# Substitution by substitution: a nanobody against outer membrane protein A

Target sequence, from gammaproteobacterial outer membrane protein A: MFGFDSVEPSQEFIDQLTEISSVLISYPQAQAKVVGHTDSTGSALYNQNISEHRAQAVVNKLIELGVTPTQLEWRGEGEFQPVADNNTAEGRAANRRVEITIPSFQFQE

Starting nanobody (VHH) sequence: EVQLVESGGGLVQPGGSLRLSCTTSTSISSLPRVGWYRQAPGKQRELVASIPKDGGPIYADSMKGRFTISRDNARNTVFLEMNNLTTEDTAVYYCNARLLLYPGLTLAYWGQGTQVTVSS

Modelled complex:
């Protein structure tokens, strides 16, 4: 979980990453795109930096869990890719997120 | 596994309308949020509309009043009705689904996209 201005994930968040890491380790050809996001509070430059740091934190944890760095790419999208209403507290919380896409993994549930 | 297949794109004249469809391989009622994004040549992908499992849709400001997102849970389909189209709406439109694994951690699924071209 990411609070306002936070880049550090909780232990429960890290436990979810462990499941993702096991898939990436088992399938060395899989690629994961890790994209960080913010709500609309603050400047665009600040939010770009925070979103990048969120993505980096997730990537760093996946590497600590055993994932090869060449399987990972990351970026920040700042505030510009909302999924929820930035005018509500609930929407802003939903926008403060990291999204992971593993295209090859989508076929192997 | 979640697969998303878009359809309904094509060529349309300015002022015209199109209805895009996105069929999901998983029951859409289990997906917390589905939506539509678009990407014009040389531009970043942008939100068009998003609709949660429970609640009302959100729209990018430039699409309000012209576009309508809806979901048909029985058919596992998300729709985007686009009206009063202009050439600035020309883009590849992507269906998207998000699975919330934990607050702040989302697994995202994307379709391959469908081309919408607005041209006279």
């Amino acid at each position: 979980m990411f609070g306002f201005d936070s880049v550090e994930p909780s232990q429960e968040f890290i436990d979810q990453l462990t499941e993702i890491s096991s898939v990436l380790i088992s399938y060395p050809q899989a690629q994961a795109k890790v994209v960080g996001h913010t709500d609309s509070t603050g400047s665009a430059l600040y939010n770009q930096n925070i979103s990048e740091h969120r993505a980096q934190a997730v990537v760093n944890k996946l590497i600590e869990l055993g994932v090869t760095p060449t399987q990972l790419e990351w970026r920040g999208e700042g505030e510009f890719q909302p999924v929820a209403d930035n005018n509500t507290a609930e929407g802003r919380a939903a926008n403060r997120r990291v999204e992971i896409t593993i295209p090859s993994f989508q076929f192997q549930e | 596994e979640v697969q998303l297949v878009e359809s309904g794109g094509g060529l349309v004249q300015p002022g015209g309308s199109l209805r895009l469809s996105c069929t999901t391989s998983t029951s859409i009622s289990s997906l917390p949020r589905v939506g539509w994004y678009r990407q014009a040549p040389g531009k970043q992908r942008e939100l068009v509309a998003s609709i949660p499992k429970d609640g009302g849709p959100i729209y990018a400001d430039s699409m309000k009043g012209r576009f309508t997102i809806s979901r048909d849970n029985a058919r596992n389909t998300v729709f985007l009705e686009m009206n009063n189209l202009t050439t600035e709406d020309t883009a590849v439109y992507y269906c998207n689904a998000r699975l919330l694994l934990y607050p702040g951690l989302t697994l995202a699924y994307w379709g391959q996209g469908t081309q919408v071209t607005v041209s006279s």

The site considered here spans three kinds of target structure. Helices supply Phe13, Gln16, Leu17 and Ile20, as well as Glu90 and Ala94. A strand runs from Arg97 to Thr101, and a loop includes Pro82 to Asp85.

Every structure and binding verdict below is a computed prediction, and none was measured. A script chose the substitutions and applied them to the best design so far, called the reference. Numbering is sequential along each chain and follows no antibody scheme. Residues belong to the nanobody unless assigned to the target.

## Design 1: Tyr102Thr + Leu105Trp

As I read the prediction, Tyr102Thr + Leu105Trp was a loss for binding. Both positions lie in CDR3, the third binding loop, which gave up one aromatic side chain and acquired a larger one. Neither this design nor the start could be placed reliably on the target, so contacts could not explain the result.

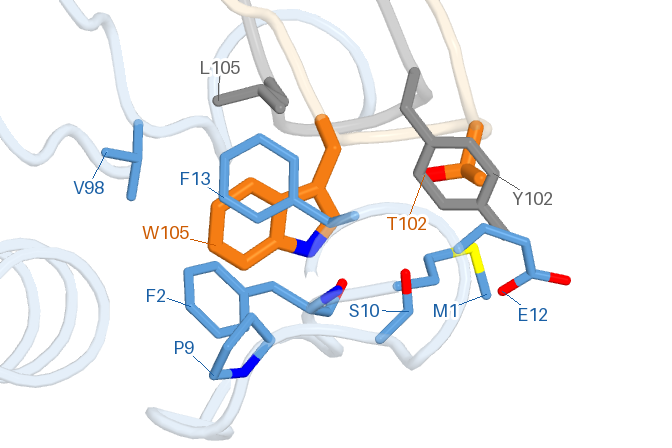
Tyr102Thr + Leu105Trp, with old side chains in gray, new ones in orange and target residues, including Ser10, Phe13 and Val98, in blue. In every panel, a dashed line is a polar contact in that particular model; the text follows the consensus of the predictions, so the two can differ.

## Design 2: Tyr102Arg

Predicted affinity after Tyr102Arg stood below that of the reference. A flexible, positive side chain replaced the aromatic ring, but the binding geometry was still too uncertain to show why that hurt. The start remained the reference.

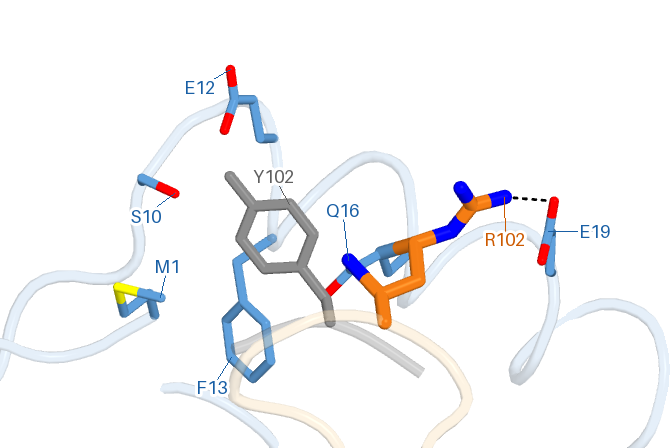
Tyr102Arg near target Ser10, Glu12, Phe13 and Gln16.

## Design 3: Arg33Ile + Thr106Val

Versus the reference, Arg33Ile + Thr106Val was predicted to bind far better, and a well-defined complex emerged. In CDR1, Ile33 rested against target Val83. In CDR3, Val106 lay against target Glu99 and formed backbone hydrogen bonds with target Val98 and Ile100.

Isoleucine plausibly suited a nonpolar neighbor better than arginine did, while valine favors the extended backbone needed to pair with a strand. Neither was tested alone, so the credit could not be divided. Both were carried forward.

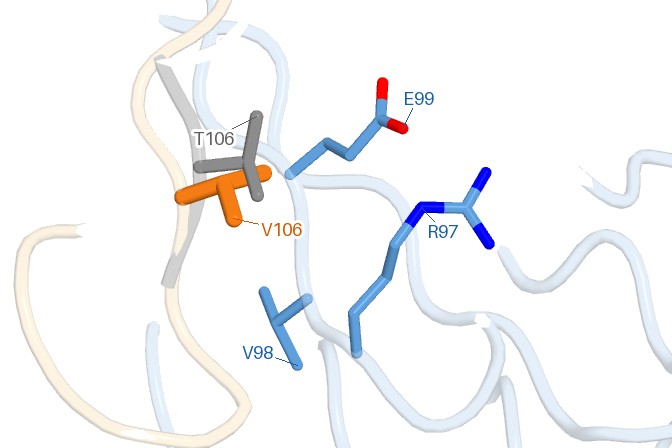
Thr106Val beside target Arg97, Val98 and Glu99.

## Design 4: Pro32Leu

There was reason to expect that Pro32Leu made binding weaker. Neither residue at this CDR1 position held a consistent contact with the target, yet the nanobody shifted. CDR3 picked up contacts with target Met1, Gln16 and Ile20, while Ile33, Ser50 and Ile58 lost interactions with target Val83. Proline's rigid ring may have helped position its neighbors, and it was retained.

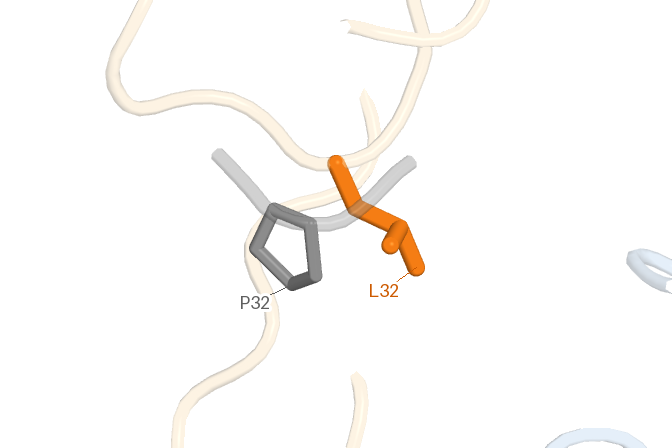
Pro32Leu, with no target residue near enough to be drawn.

## Design 5: Ile33Glu + Leu105Met

After Ile33Glu + Leu105Met, the computed affinity was far lower, and the complex was no longer well defined. In the reference, Ile33 had touched target Val83, and Leu105 had nestled among target Phe13, Leu17, Val98 and Ile100. A charge beside valine could have been costly, as could a more flexible chain in that hydrophobic patch. The pair was dropped.

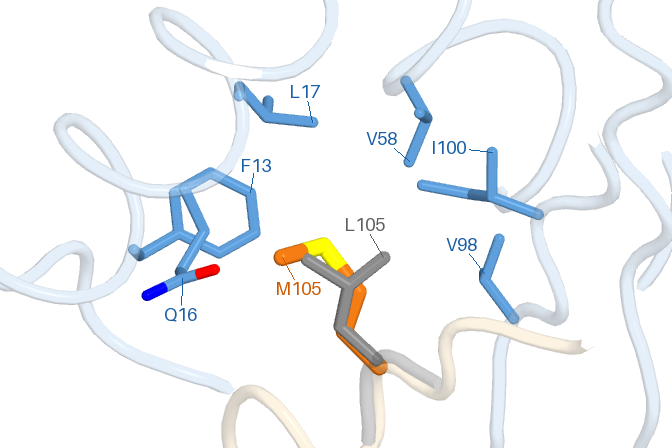
Leu105Met among target Phe13, Leu17, Val98 and Ile100.

## Design 6: Arg98Lys + Leu107Met

The way I see it, Arg98Lys + Leu107Met was a predicted gain for binding. In CDR3, Arg98 had formed a salt bridge with target Glu99 but also sat near the like charge of target Arg97. Lys98 kept the bridge and the contact with target Val83 without that close approach. Met107 preserved leucine's contact with target Ile100 and also reached target Ile20, although Leu105 lost touch with target Leu17.

Less repulsion, broader packing or both could explain the improvement. This design became the reference.

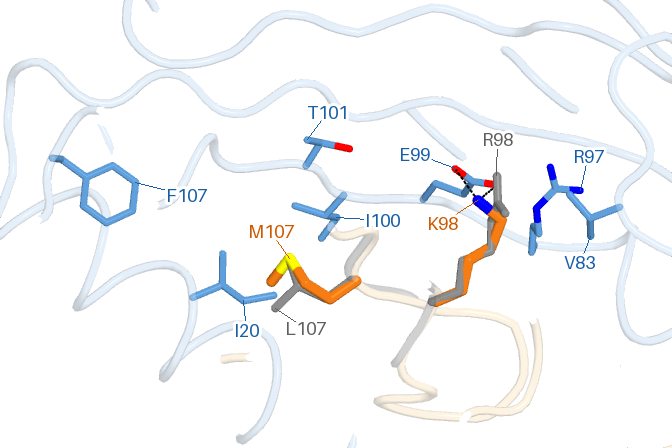
Arg98Lys + Leu107Met with target Ile20, Val83, Arg97, Glu99 and Ile100.

## Design 7: Leu101Tyr + Val106Phe

Modeled affinity after Leu101Tyr + Val106Phe stood about level with that of the reference. In CDR3, Tyr101 kept leucine's contact with target Gln16 and added target Ile20. Phe106 leaned on target Arg97 instead of Glu99, with its backbone hydrogen bonds intact. Leu105 and Met107 also gained contacts, but the extra packing brought no clear benefit, and the reference stayed.

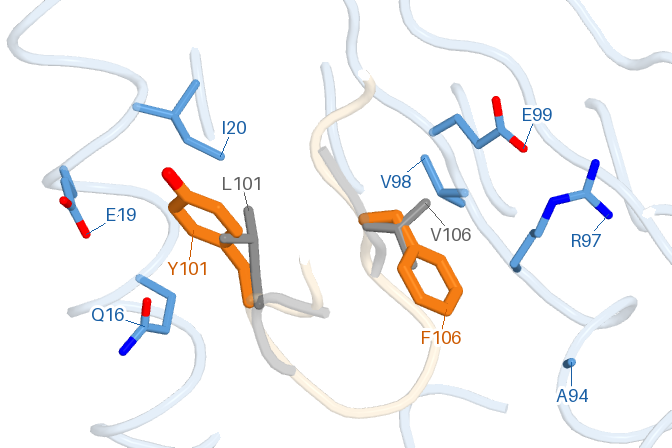
Leu101Tyr + Val106Phe near target Gln16, Ile20, Arg97 and Glu99.

## Design 8: Ser50Asp

Versus the reference, Ser50Asp was predicted to bind far worse. Ser50, in CDR2, had sat against target Val83 and hydrogen-bonded to its backbone. Asp50 made no lasting contact, and Ile58 lost its hold on target Pro82, Val83 and Asp85. Aspartate is larger, charged and normally unable to donate a side-chain hydrogen bond, so it probably could not fill serine's role. Serine stayed.

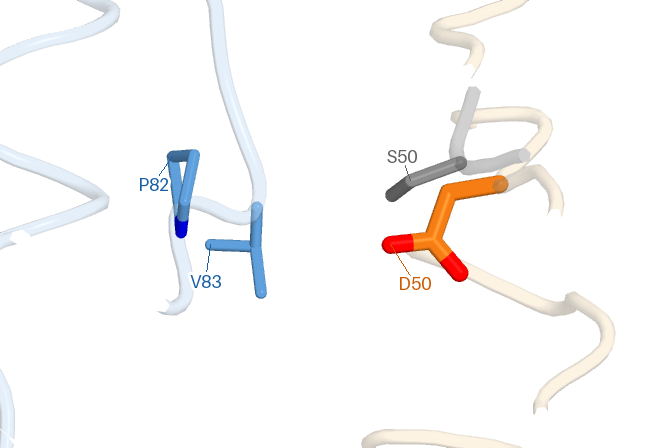
Ser50Asp beside target Pro82 and Val83.

## Design 9: Leu101Ser + Gly104Ile

Leu101Ser + Gly104Ile could be expected to make binding much weaker, and it left no reliable placement on the target. Leu101 had touched target Gln16, while Gly104, also in CDR3, had made a backbone hydrogen bond with target Val98. Serine may have offered too little packing, or branched isoleucine may have strained the loop. Neither was kept.

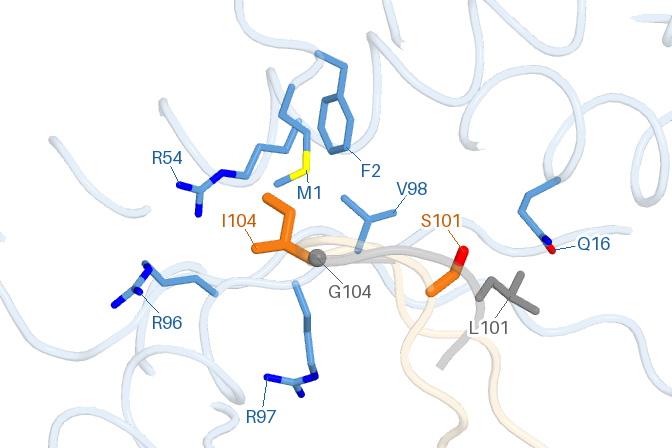
Leu101Ser + Gly104Ile laid onto the earlier design's pose, near target Gln16, Arg96, Arg97 and Val98.

## Design 10: Pro52Met

After Pro52Met, the predicted affinity was higher. Pro52, in CDR2, had only grazed target Val83 and Ala84, whereas methionine settled against target Ala84, Glu90 and Ala94. Its long, flexible side chain apparently spanned the space between the target's loop and helix, which proline could not do. This substitution came alone, so the gain was its own, and it joined the reference.

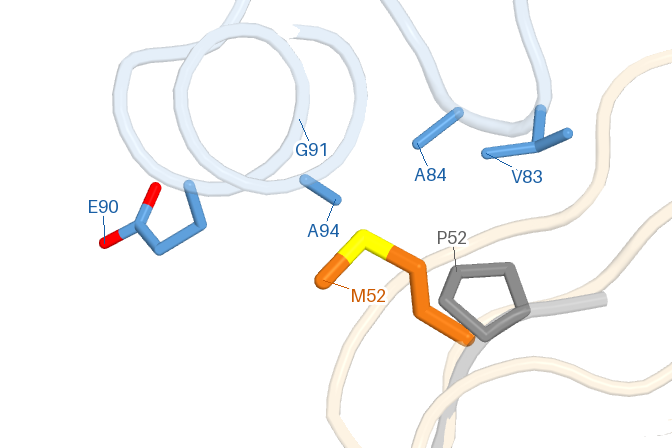
Pro52Met with target Val83, Ala84, Glu90 and Ala94.

## Design 11: Tyr102Thr + Gly104Gln

I read Tyr102Thr + Gly104Gln as a loss for modeled binding. Tyr102 had lain against target Ser10, Glu12 and Phe13 and hydrogen-bonded to that serine. Thr102 reached only the latter two. Gln104 preserved the backbone bond to target Val98 and added contact with target Phe4, and Leu101 and Leu105 gained packing too. Losing the ring, or glycine's flexibility, may have outweighed those additions. The reference was unchanged.

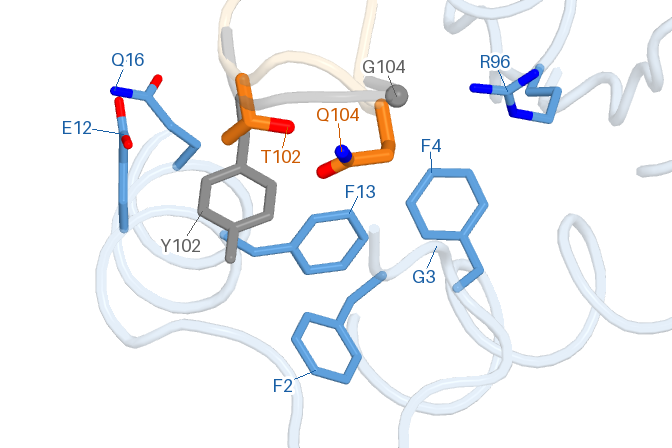
Tyr102Thr + Gly104Gln near target Phe4, Glu12 and Phe13.

## Design 12: Ser50Lys

Computed affinity after Ser50Lys stood far below that of the reference. Lysine lost the hydrogen bond to target Val83 and merely brushed that residue. The nanobody shifted, and Met52 came away from target Ala84, Glu90 and Ala94. With both charges having fared badly here, the likely requirement was a small side chain able to bond to the target backbone. Ser50 stayed.

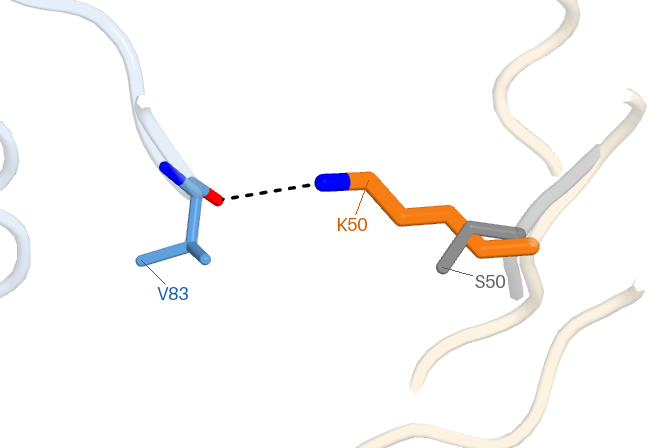
Ser50Lys beside target Val83, with the old binder laid onto the new pose.

## Design 13: Tyr102Phe

Versus the reference, Tyr102Phe was predicted to bind about equally well. Removing the hydroxyl cost the hydrogen bond to target Ser10, but the ring still covered target Ser10, Glu12 and Phe13. This suggested that the ring's packing mattered more than the bond. The reference kept tyrosine.

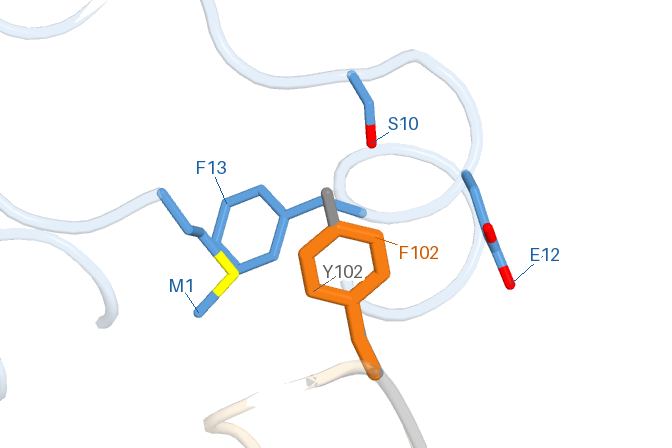
Tyr102Phe with target Met1, Ser10, Glu12 and Phe13.

## Design 14: Ile33Glu + Lys98Ser

There was reason to expect that Ile33Glu + Lys98Ser made binding far weaker. Both positions lost contact with target Val83, and the salt bridge to target Glu99 disappeared, leaving Ser98 just skimming target Phe107. The nanobody moved, so that its N-terminus met target Pro103 and Gln106 while Ser50 and Met52 lost contacts with the target loop.

Both designs containing Glu33 fared badly, hinting that this charge was unwelcome, though neither isolated it. The pair was discarded.

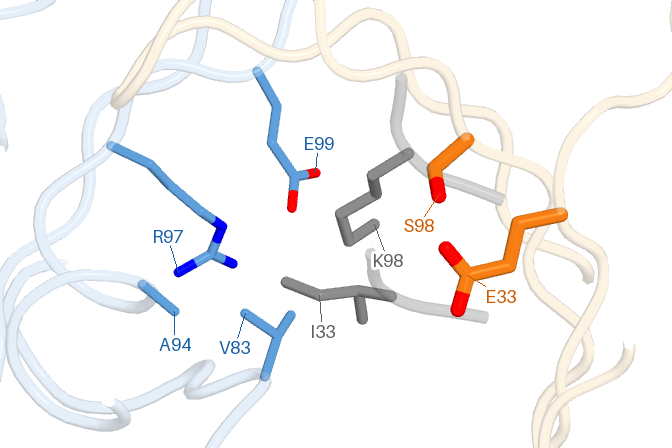
Ile33Glu + Lys98Ser with target Val83, Ala94, Arg97 and Glu99.

## Design 15: Ile33Thr + Tyr102Thr

After Ile33Thr + Tyr102Thr, the modeled affinity was much lower. Thr33 still touched target Val83, Thr102 again lost target Ser10, and Met52 slipped off target Glu90. New contacts from Leu105 and Trp110 did not compensate.

The drop exceeded that of design 11, which shared Tyr102Thr, so a smaller, more polar residue at position 33 may have added a cost. The contacts alone did not explain the size of the loss. Neither substitution was kept.

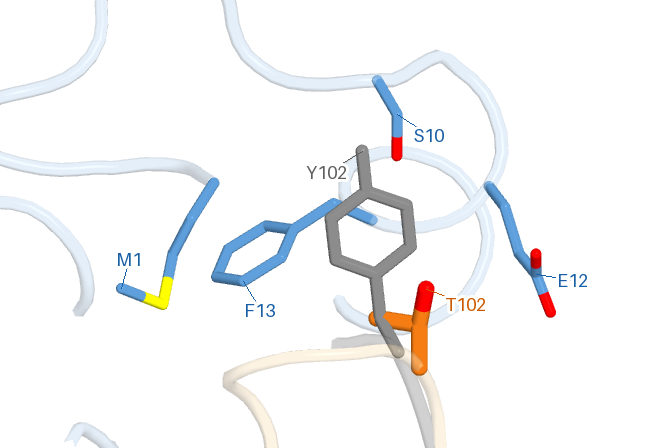
Tyr102Thr near target Met1, Ser10, Glu12 and Phe13.

## Design 16: Pro103Glu + Leu105Arg

To my eye, Pro103Glu + Leu105Arg was a large predicted loss, with no dependable binding geometry left. Pro103, in CDR3, had scarcely reached target Met1, but Leu105 had sat among target Phe13, Val98 and Ile100. Putting a charge into that hydrophobic patch was a plausible cause, although removing proline could also have loosened the loop. The reference stood.

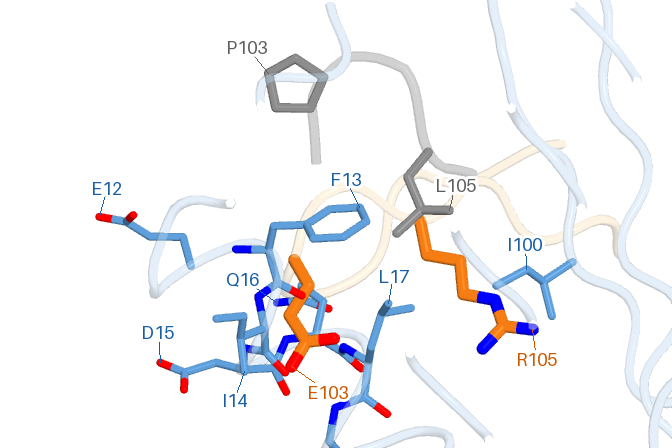
Pro103Glu + Leu105Arg laid onto the earlier design's pose, near target Glu12, Phe13, Leu17 and Ile100.

## Design 17: Met52Phe + Met107Tyr

Predicted affinity after Met52Phe + Met107Tyr stood below that of the reference. Phe52 kept methionine's partners and added target Gly91. Tyr107 gave up target Ile20 but lay along target Ile100, Thr101 and Ile102, hydrogen-bonding to the backbone of the last. Ala108 also gained a bond to target Thr101.

These mostly richer contacts did not explain the decline. Rigid rings may have fitted less comfortably than flexible methionines, and the pair was not adopted.

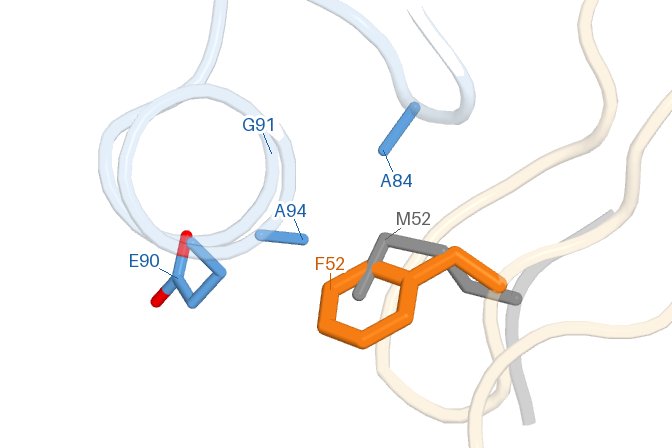
Met52Phe with target Ala84, Glu90, Gly91 and Ala94.

## Arg33Ile + Pro52Met + Arg98Lys + Thr106Val + Leu107Met

The best overall was design 10, which carried these five substitutions. It had a confidently modeled interface and was predicted to bind far better than the start.

Final sequence: EVQLVESGGGLVQPGGSLRLSCTTSTSISSLPIVGWYRQAPGKQRELVASIMKDGGPIYADSMKGRFTISRDNARNTVFLEMNNLTTEDTAVYYCNAKLLLYPGLVMAYWGQGTQVTVSS

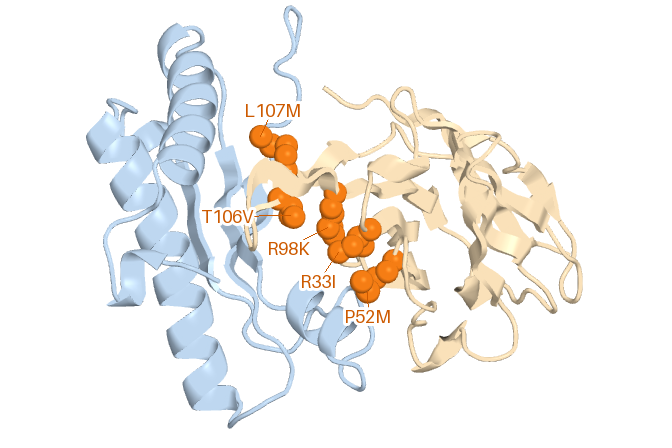
The whole final complex, with the target in pale blue, the nanobody in pale orange and side chains that differ from the start as orange spheres.

## What this target wants from a binder

The predictions favored a CDR3 paired with the target strand, with Gly104, Val106 and Ala108 making backbone hydrogen bonds to target Val98 and Ile100. Around that pairing, they favored leucine at 105 against the target's hydrophobic patch and an aromatic ring at 102, whose hydroxyl was dispensable. Lys98, bridging to target Glu99, and Met107, reaching target Ile20 and Ile100, were favored as a pair. Larger aromatics at 101 and 106 were tolerated together but added nothing clear.

The other anchor was the target loop around Val83. Here the models preferred hydrophobic Ile33, small, hydrogen-bonding Ser50 and long, flexible Met52. Ile58, which was never varied, lay along the same loop.

The predictions argued most directly against a larger, charged residue at 50, leucine in place of Pro32, and arginine at 102. Paired substitutions also cast doubt on polar or charged residues at 33, threonine at 102, and replacing Gly104 or Leu105. Added contacts alone were a poor guide, since several designs gained them with no rise in predicted affinity.